The surface covered by the binder lay across two helices, one near each end of the target's sequence, and the loops beside them. It mixed greasy leucines with small serines and charged side chains. The target was a flavodoxin-like domain-containing protein from Candidatus Kryptonia, and the binder was a nanobody (VHH). Every structure and outcome described here was predicted by computation, and none came from an assay.

Target sequence: MKILLAYFSFTGNTEKVSKLILKCLQESGINCDIFKIEPILKLKYLPWLFLSFIPGLPFPVKNLKLLNLGNYDAIILGSPKWSLSCPPVTYFIRFLKSERLKAKSSLRIFLFITYGGFGEDSYIQKLKKNLEECGFNVPIASKFKRSEIKDGKAIEGINKFCSEILLSLSPSHPNISKS

Starting nanobody: QVQLVESGGGLVQAGGSLRLSCAVSGRISKNNVLGWFRQAPGKEREFVATILAIAGGTLYADSVKGRFTISRDTAKNMVFLQMNSLKIEDTALYYCAVIPLANWLNRRLNGPDNYWGQGTQVTVSS

Backbone model:
């Protein structure tokens, strides 16, 4: 069992959630690789805000050639919620699509977003749908409010997300009723 | 070392109820799965129900879903199986187990890192 934890973080909130998920997986004895989605150029707030209003705009990411999707049983993908899209994450999803045939047929993608404002339900559903249209199974998608990440109230929800992932990956899936 | 003692087995009529208990001696870590398994005569041991020590997530075999409920009393270090609407097909020796989550996920249920009780007999009569 090997999991890829891939995330993009601009203000550190998505990274903080990712580190808590990693701790949960490591404490559970699960092998996990980390891939930090890093744009080829480090843009400041205003350029990113402008680009985030362009629907479906990708922005190139470093080091994708280092990933072999065939090594993983699951991917956990973390993204901040931005206006219409997050361009580095859009690029990463296109990479996943282009490498789909190298991935295990049983590969599952577990999705989370970090958000501060409104529209998080619509945003995560669009992101989930995009991945599903690429041919991926996305059984669980979760949302974490940035204020609750900062004050520690999100920890219980993050651990629950980790537990739900581990339950989804448990053996005998066709014969086990999920609670 | 972890030691497991099951109790609560017995003879019950079809449609009846029974509650199994498992007393766990020793420390249970957050990376363990606690569960119930059963073995009928001439059959392989089968999964019944599990509860993850982390966050308390539960899983059930399709044959028992809606009839059986696994629960845990963390303070008393106990695991329970409430069995309702019992069927003749539920007749088996029921085992309590404490299994490392990595072993559970990789289907490594045999070996020295997995802890099993001696079992308690449940017999369902017509």

Residues are numbered sequentially along each chain, without an antibody numbering scheme, and CDR1, CDR2 and CDR3 are the nanobody's binding loops. Each step was made on the working design, the best one so far, and compared with it.

In the starting binder, the CDR3 substitution N110D boosted predicted binding. The original nanobody could not be placed reliably on the target, whereas the variant took up a defined position, with Asp110 grazing the target's Ser177. Aspartate is about the size of asparagine but negatively charged, which may have suited the neighbouring target residue Lys178. So faint a contact did not explain the gain by itself. The variant became the working design.

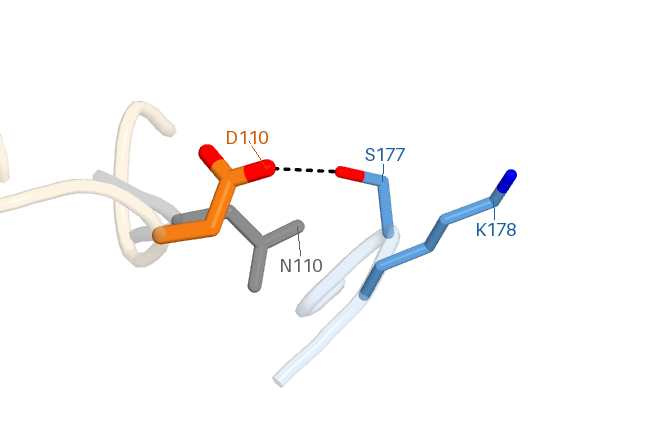
Close-up of N110D with the old binder laid onto the new pose, showing the old side chain in gray, the new one in orange, and the target's Ser177 and Lys178 in blue. Each close-up shows one of several predicted models, with close polar atoms joined by dashes; the text follows the consensus of the predictions, so the two can differ.

Where G56A was made in CDR2, predicted affinity slipped. Gly56 had lightly brushed the target's Lys160 and Ser163, and with alanine there the binder had no dependable placement. Even a methyl group narrows the shapes a backbone can take, but these slight contacts left the cause unclear. Glycine stayed.

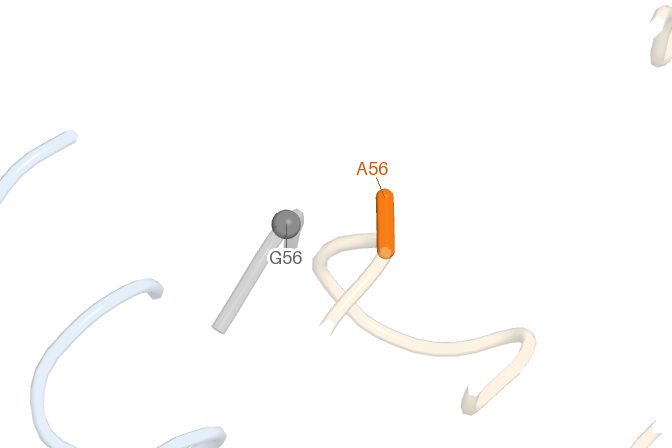
Close-up of G56A, with no target residue near enough to be drawn.

When we introduced L105G in CDR3, what we saw was much looser predicted binding. Leu105 had rested against the target's Leu169, and without it no convincing complex emerged. Paired leucines shield each other from water, and glycine has no side chain to offer, so the substitution probably removed a hydrophobic anchor. It was discarded.

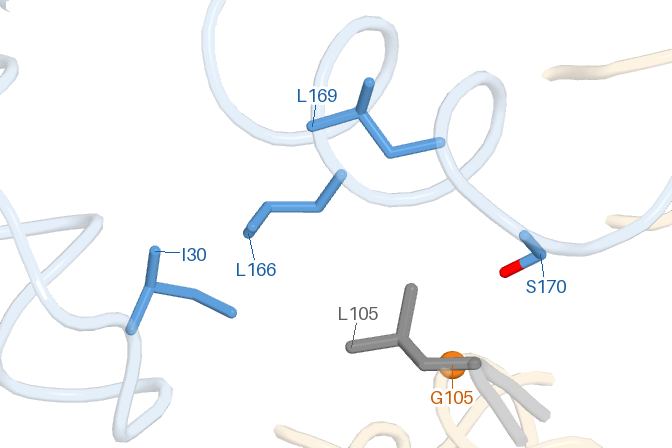
Close-up of L105G with the target's Ile30, Leu166, Leu169 and Ser170.

In this binder, V33G in CDR1 sharply reduced computed binding. Val33 had sat against the target's Leu167, while the glycine variant could not be positioned with any certainty. The likely cost was again lost nonpolar contact, perhaps along with a floppier backbone. The working design kept its valine.

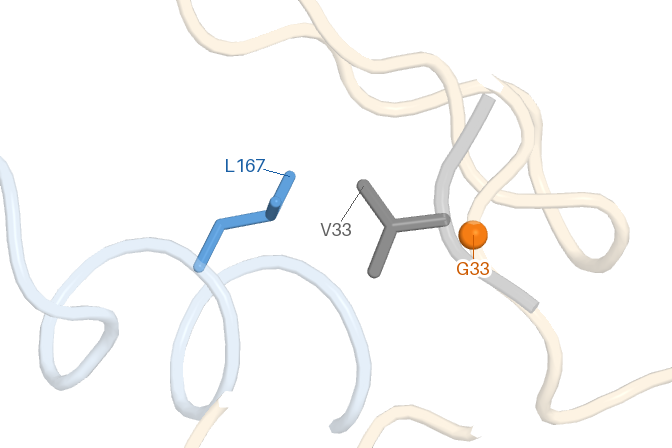
Close-up of V33G with the target's Leu167.

Where A55Q was made in CDR2, modelled affinity fell steeply. Ala55 had fitted against the target's Asn159, and glutamine left the binding arrangement unresolved. A methyl group can lie close to a helix where a longer polar side chain may not fit. The substitution was dropped.

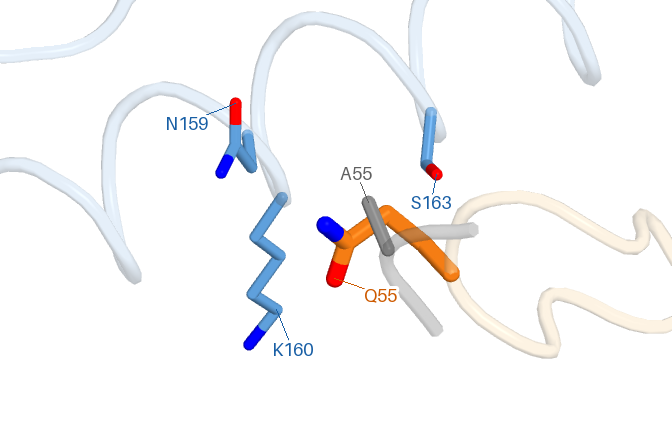
Close-up of A55Q with the target's Asn159, Lys160 and Ser163.

On introducing K30R in CDR1, we saw looser predicted binding. Lys30 had only skimmed the target's Glu27, and the arginine variant had no reliable placement. Both side chains are positive, so charge alone could not account for the loss, and neither did that marginal contact. Lysine was retained.

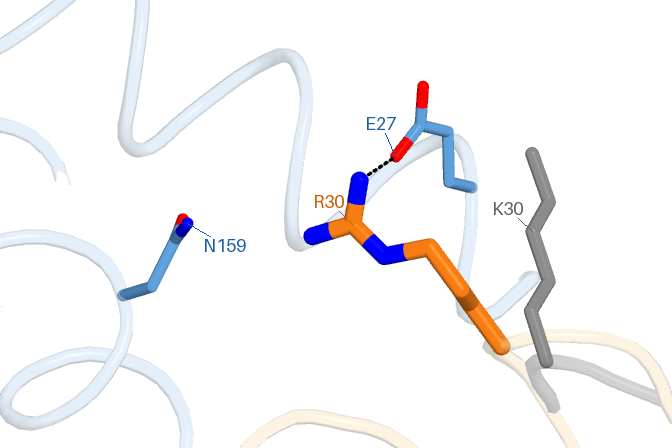
Close-up of K30R with the target's Glu27 and Asn159.

In this binder, the combined CDR3 substitutions W104N, R107V and D110W greatly reduced predicted binding. Trp104 had lain against the target's Leu167 and Ser170, hydrogen bonding to the backbone of the former and, through its own backbone, to the latter. Arg107 had leaned on the target's Pro171, and Asp110 had just reached Ser177. The variant yielded no trustworthy complex and was rejected. Losing the broad tryptophan ring was a plausible cause, but the step also removed the helpful aspartate, and the effects could not be separated.

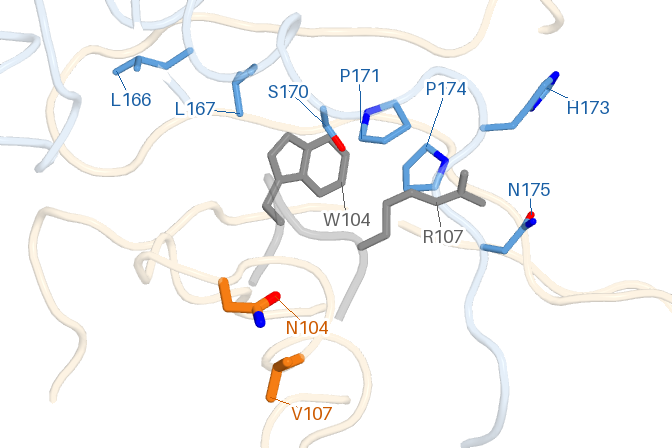
Close-up of W104N and R107V, with the variant laid onto the earlier design's pose, near target residues including Leu167, Ser170 and Pro171.

Where N31S in CDR1, T50R in CDR2 and L101Y in CDR3 were made together, computed affinity dropped heavily. Asn31 had hydrogen bonded to the backbone of the target's Glu27 and pressed against Ser28. Thr50 had made glancing contact with the target's Leu167, as had Leu101 with Ser28 and Leu166. Afterwards the binder's position was uncertain. Serine may have been too short for the hydrogen bond, or arginine and tyrosine too bulky for their places. None was kept.

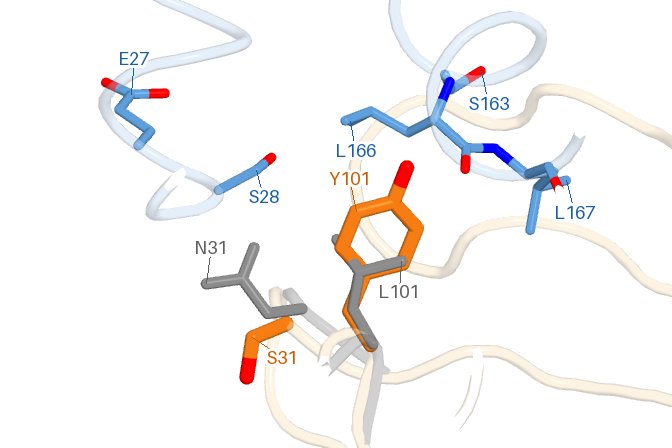
Close-up of L101Y and N31S, with the variant laid onto the earlier design's pose, near the target's Glu27, Ser28, Ser163, Leu166 and Leu167.

When we introduced G57I and L59F in CDR2, the prediction was for far looser binding. The backbone of Gly57 had hydrogen bonded to the target's Ser163, and Leu59 had nestled against Leu167 and Ser168 on the same helix. With both enlarged, no clear binding arrangement remained. Branched isoleucine could have distorted the loop, or phenylalanine could have crowded the helix. The working design was unchanged.

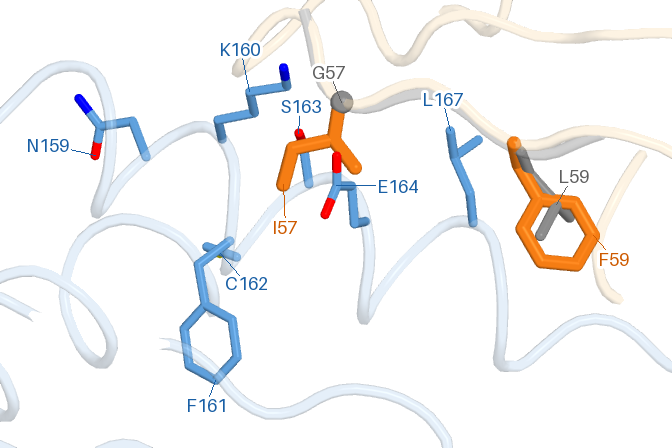
Close-up of L59F and G57I, with the variant laid onto the earlier design's pose, near target residues including Ser163, Glu164 and Leu167.

In this binder, R107G in CDR3 boosted predicted binding. Arg107 had rested on the target's Pro171, which Gly107 scarcely reached, but the binder's Leu101 now settled against the target's Leu166. Trading a long charged side chain for a flexible backbone may have let the loop seat better, giving up one contact for a more useful one elsewhere. R107G joined N110D in the working design.

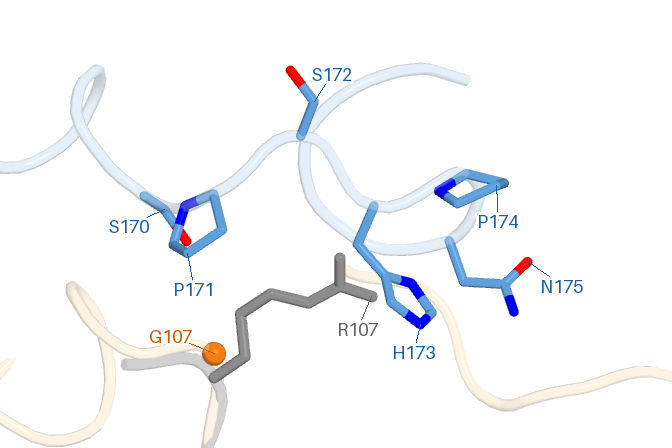
Close-up of R107G with the target's Ser170 through Asn175.

Where N31S in CDR1 was made with T50S and L59M in CDR2, modelled affinity slipped. Ser31 lacked asparagine's hydrogen bond to the backbone of the target's Glu27 and only brushed that residue and Ser28. Ser50 grazed the target's Leu167 as threonine had. Met59 held on to Leu167 and also reached the target's Ile176, while the binder's Trp104 gained contact with His173. The lost hydrogen bond may have outweighed the added packing, although no substitution was tested alone. The set was discarded.

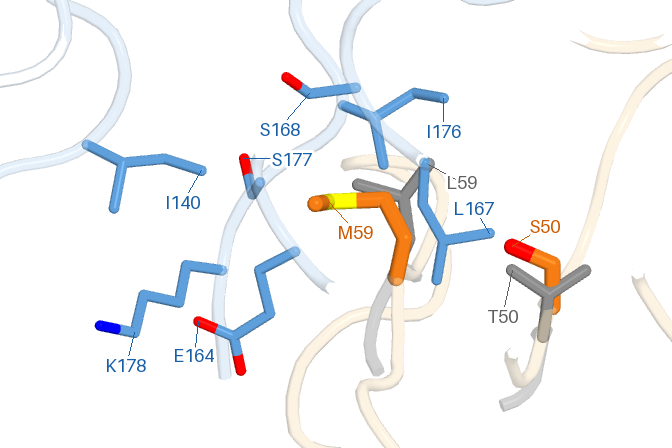
Close-up of L59M and T50S with target residues including Leu167, Ser168 and Ile176.

On introducing N31R in CDR1 and A102E in CDR3, we saw tighter predicted binding. Arg31 preserved the hydrogen bond to the backbone of the target's Glu27 and also lay against Ser28, and the binder's Ile54 picked up contact with Glu27. Position 102 had no lasting contact as either alanine or glutamate. Arginine's reach and hydrogen bond donors suit exposed backbone oxygens near the end of a helix, but the gain belonged to the pair. Both were carried forward.

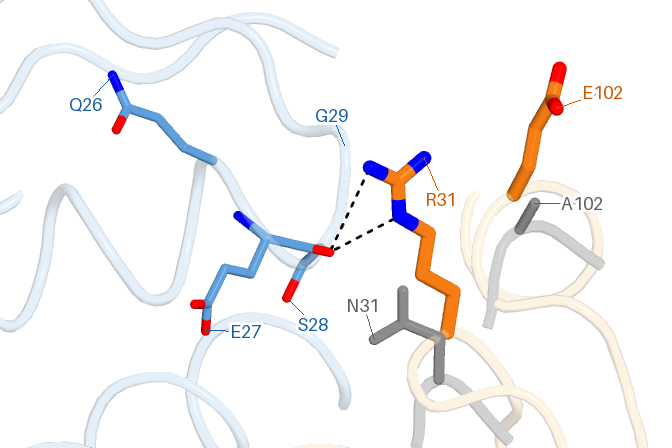
Close-up of N31R and A102E with the target's Gln26, Glu27, Ser28 and Gly29.

In this binder, G56D in CDR2 with P100R in CDR3 did not appreciably alter predicted binding. Asp56 skimmed the target's Lys160 and Ser163 just as glycine had, and neither residue at position 100 engaged the target consistently. Despite the earlier alanine result, position 56 could evidently accept a side chain in this setting. The pair was not adopted at this step.

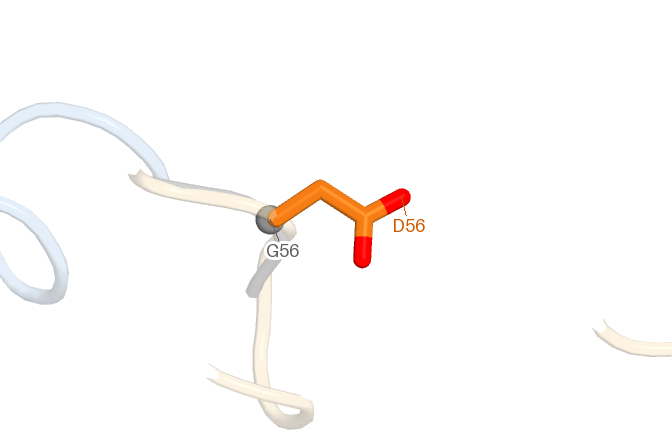
Close-up of G56D, with no target residue close enough to appear.

Where A53P in CDR2 was made together with G56D and P100R, predicted affinity climbed. Positions 53 and 100 had no persistent target contact before or after, and Asp56 only grazed the target's Lys160. The gains appeared at neighbouring binder residues. Ile54 left the target's Glu27 to lie against Ser163 and hydrogen bond to it through its own backbone, while Ala55 gained contact with Lys160. Since the other two substitutions had been about neutral as a pair, proline appeared to make the difference in their company, perhaps because its ring stiffened CDR2 in a shape that matched the helix. All three entered the working design.

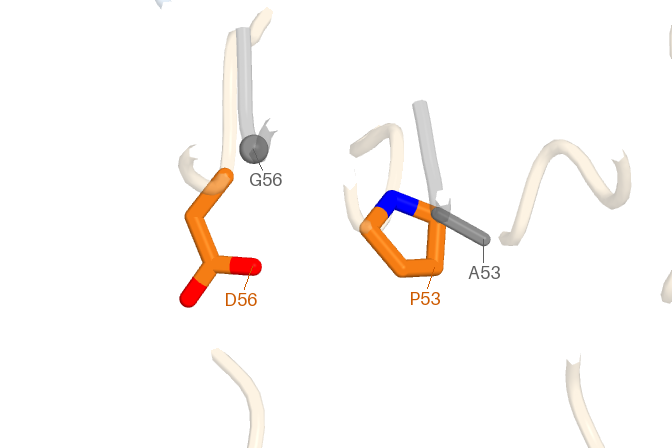
Close-up of G56D and A53P, with no target residue near enough to be drawn.

When we introduced A55E in CDR2, what we saw was much looser computed binding. Ala55 had been tucked against the target's Asn159 and Lys160, whereas Glu55 merely brushed Ser163, and the whole binder shifted. Its Arg31 lost the hydrogen bond to Glu27, Val33 came off Leu167, and Leu52 came off Ser163. New contacts from the binder's Phe47, Ile54 and Leu101 to the target's Pro174, Leu167 and Ile30, respectively, did not compensate. Glutamate might have been expected to pair with Lys160 but, like glutamine, it was probably too long for the space. Alanine stayed.

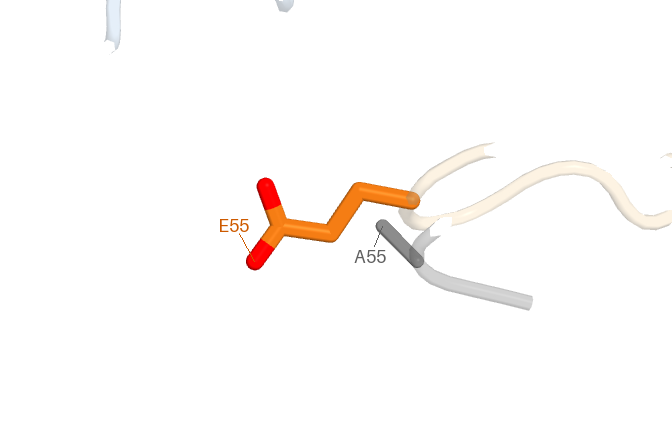
Close-up of A55E, with the old binder laid onto the new pose and no target residue near enough to be drawn.

The best design overall carried N31R, A53P, G56D, P100R, A102E, R107G and N110D. It was predicted to bind far better than the starting nanobody, and its interface was modelled with confidence.

Final nanobody: QVQLVESGGGLVQAGGSLRLSCAVSGRISKRNVLGWFRQAPGKEREFVATILPIADGTLYADSVKGRFTISRDTAKNMVFLQMNSLKIEDTALYYCAVIRLENWLNGRLDGPDNYWGQGTQVTVSS

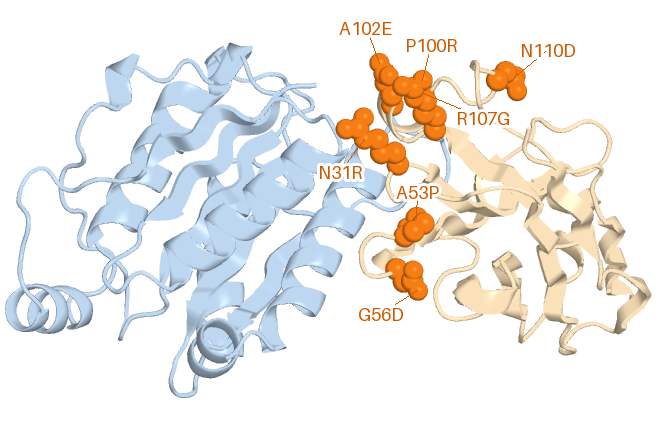
The whole final complex, with the target in pale blue, the binder in pale orange, and the side chains that differ from the start as orange spheres.

Taken together, the predictions favoured a binder that covered the target's Leu166, Leu167 and Leu169 with hydrophobic side chains. Val33, Leu52, Leu59, Trp104 and Leu105 did that work, with the tryptophan adding hydrogen bonds. Along the target's Asn159, Lys160 and Ser163, they favoured a close-fitting CDR2, with proline at 53, a small alanine at 55, and backbone hydrogen bonds from Ile54 and Gly57. On the other helix, Ile54 met the target's Cys24 and Leu101 met Ser28, while binder position 31 seemed to need a donor long enough to reach the backbone of the target's Glu27. At the edge of the interface, glycine was preferred at binder position 107 and aspartate at 110.

The predictions argued against stripping the side chains from the binder's Val33 or Leu105, lengthening Ala55, or making the seemingly mild K30R and G56A substitutions. Replacing Trp104 and adding bulk at positions 50, 57, 59 or 101 also looked unfavourable, though those changes were tried only in combinations.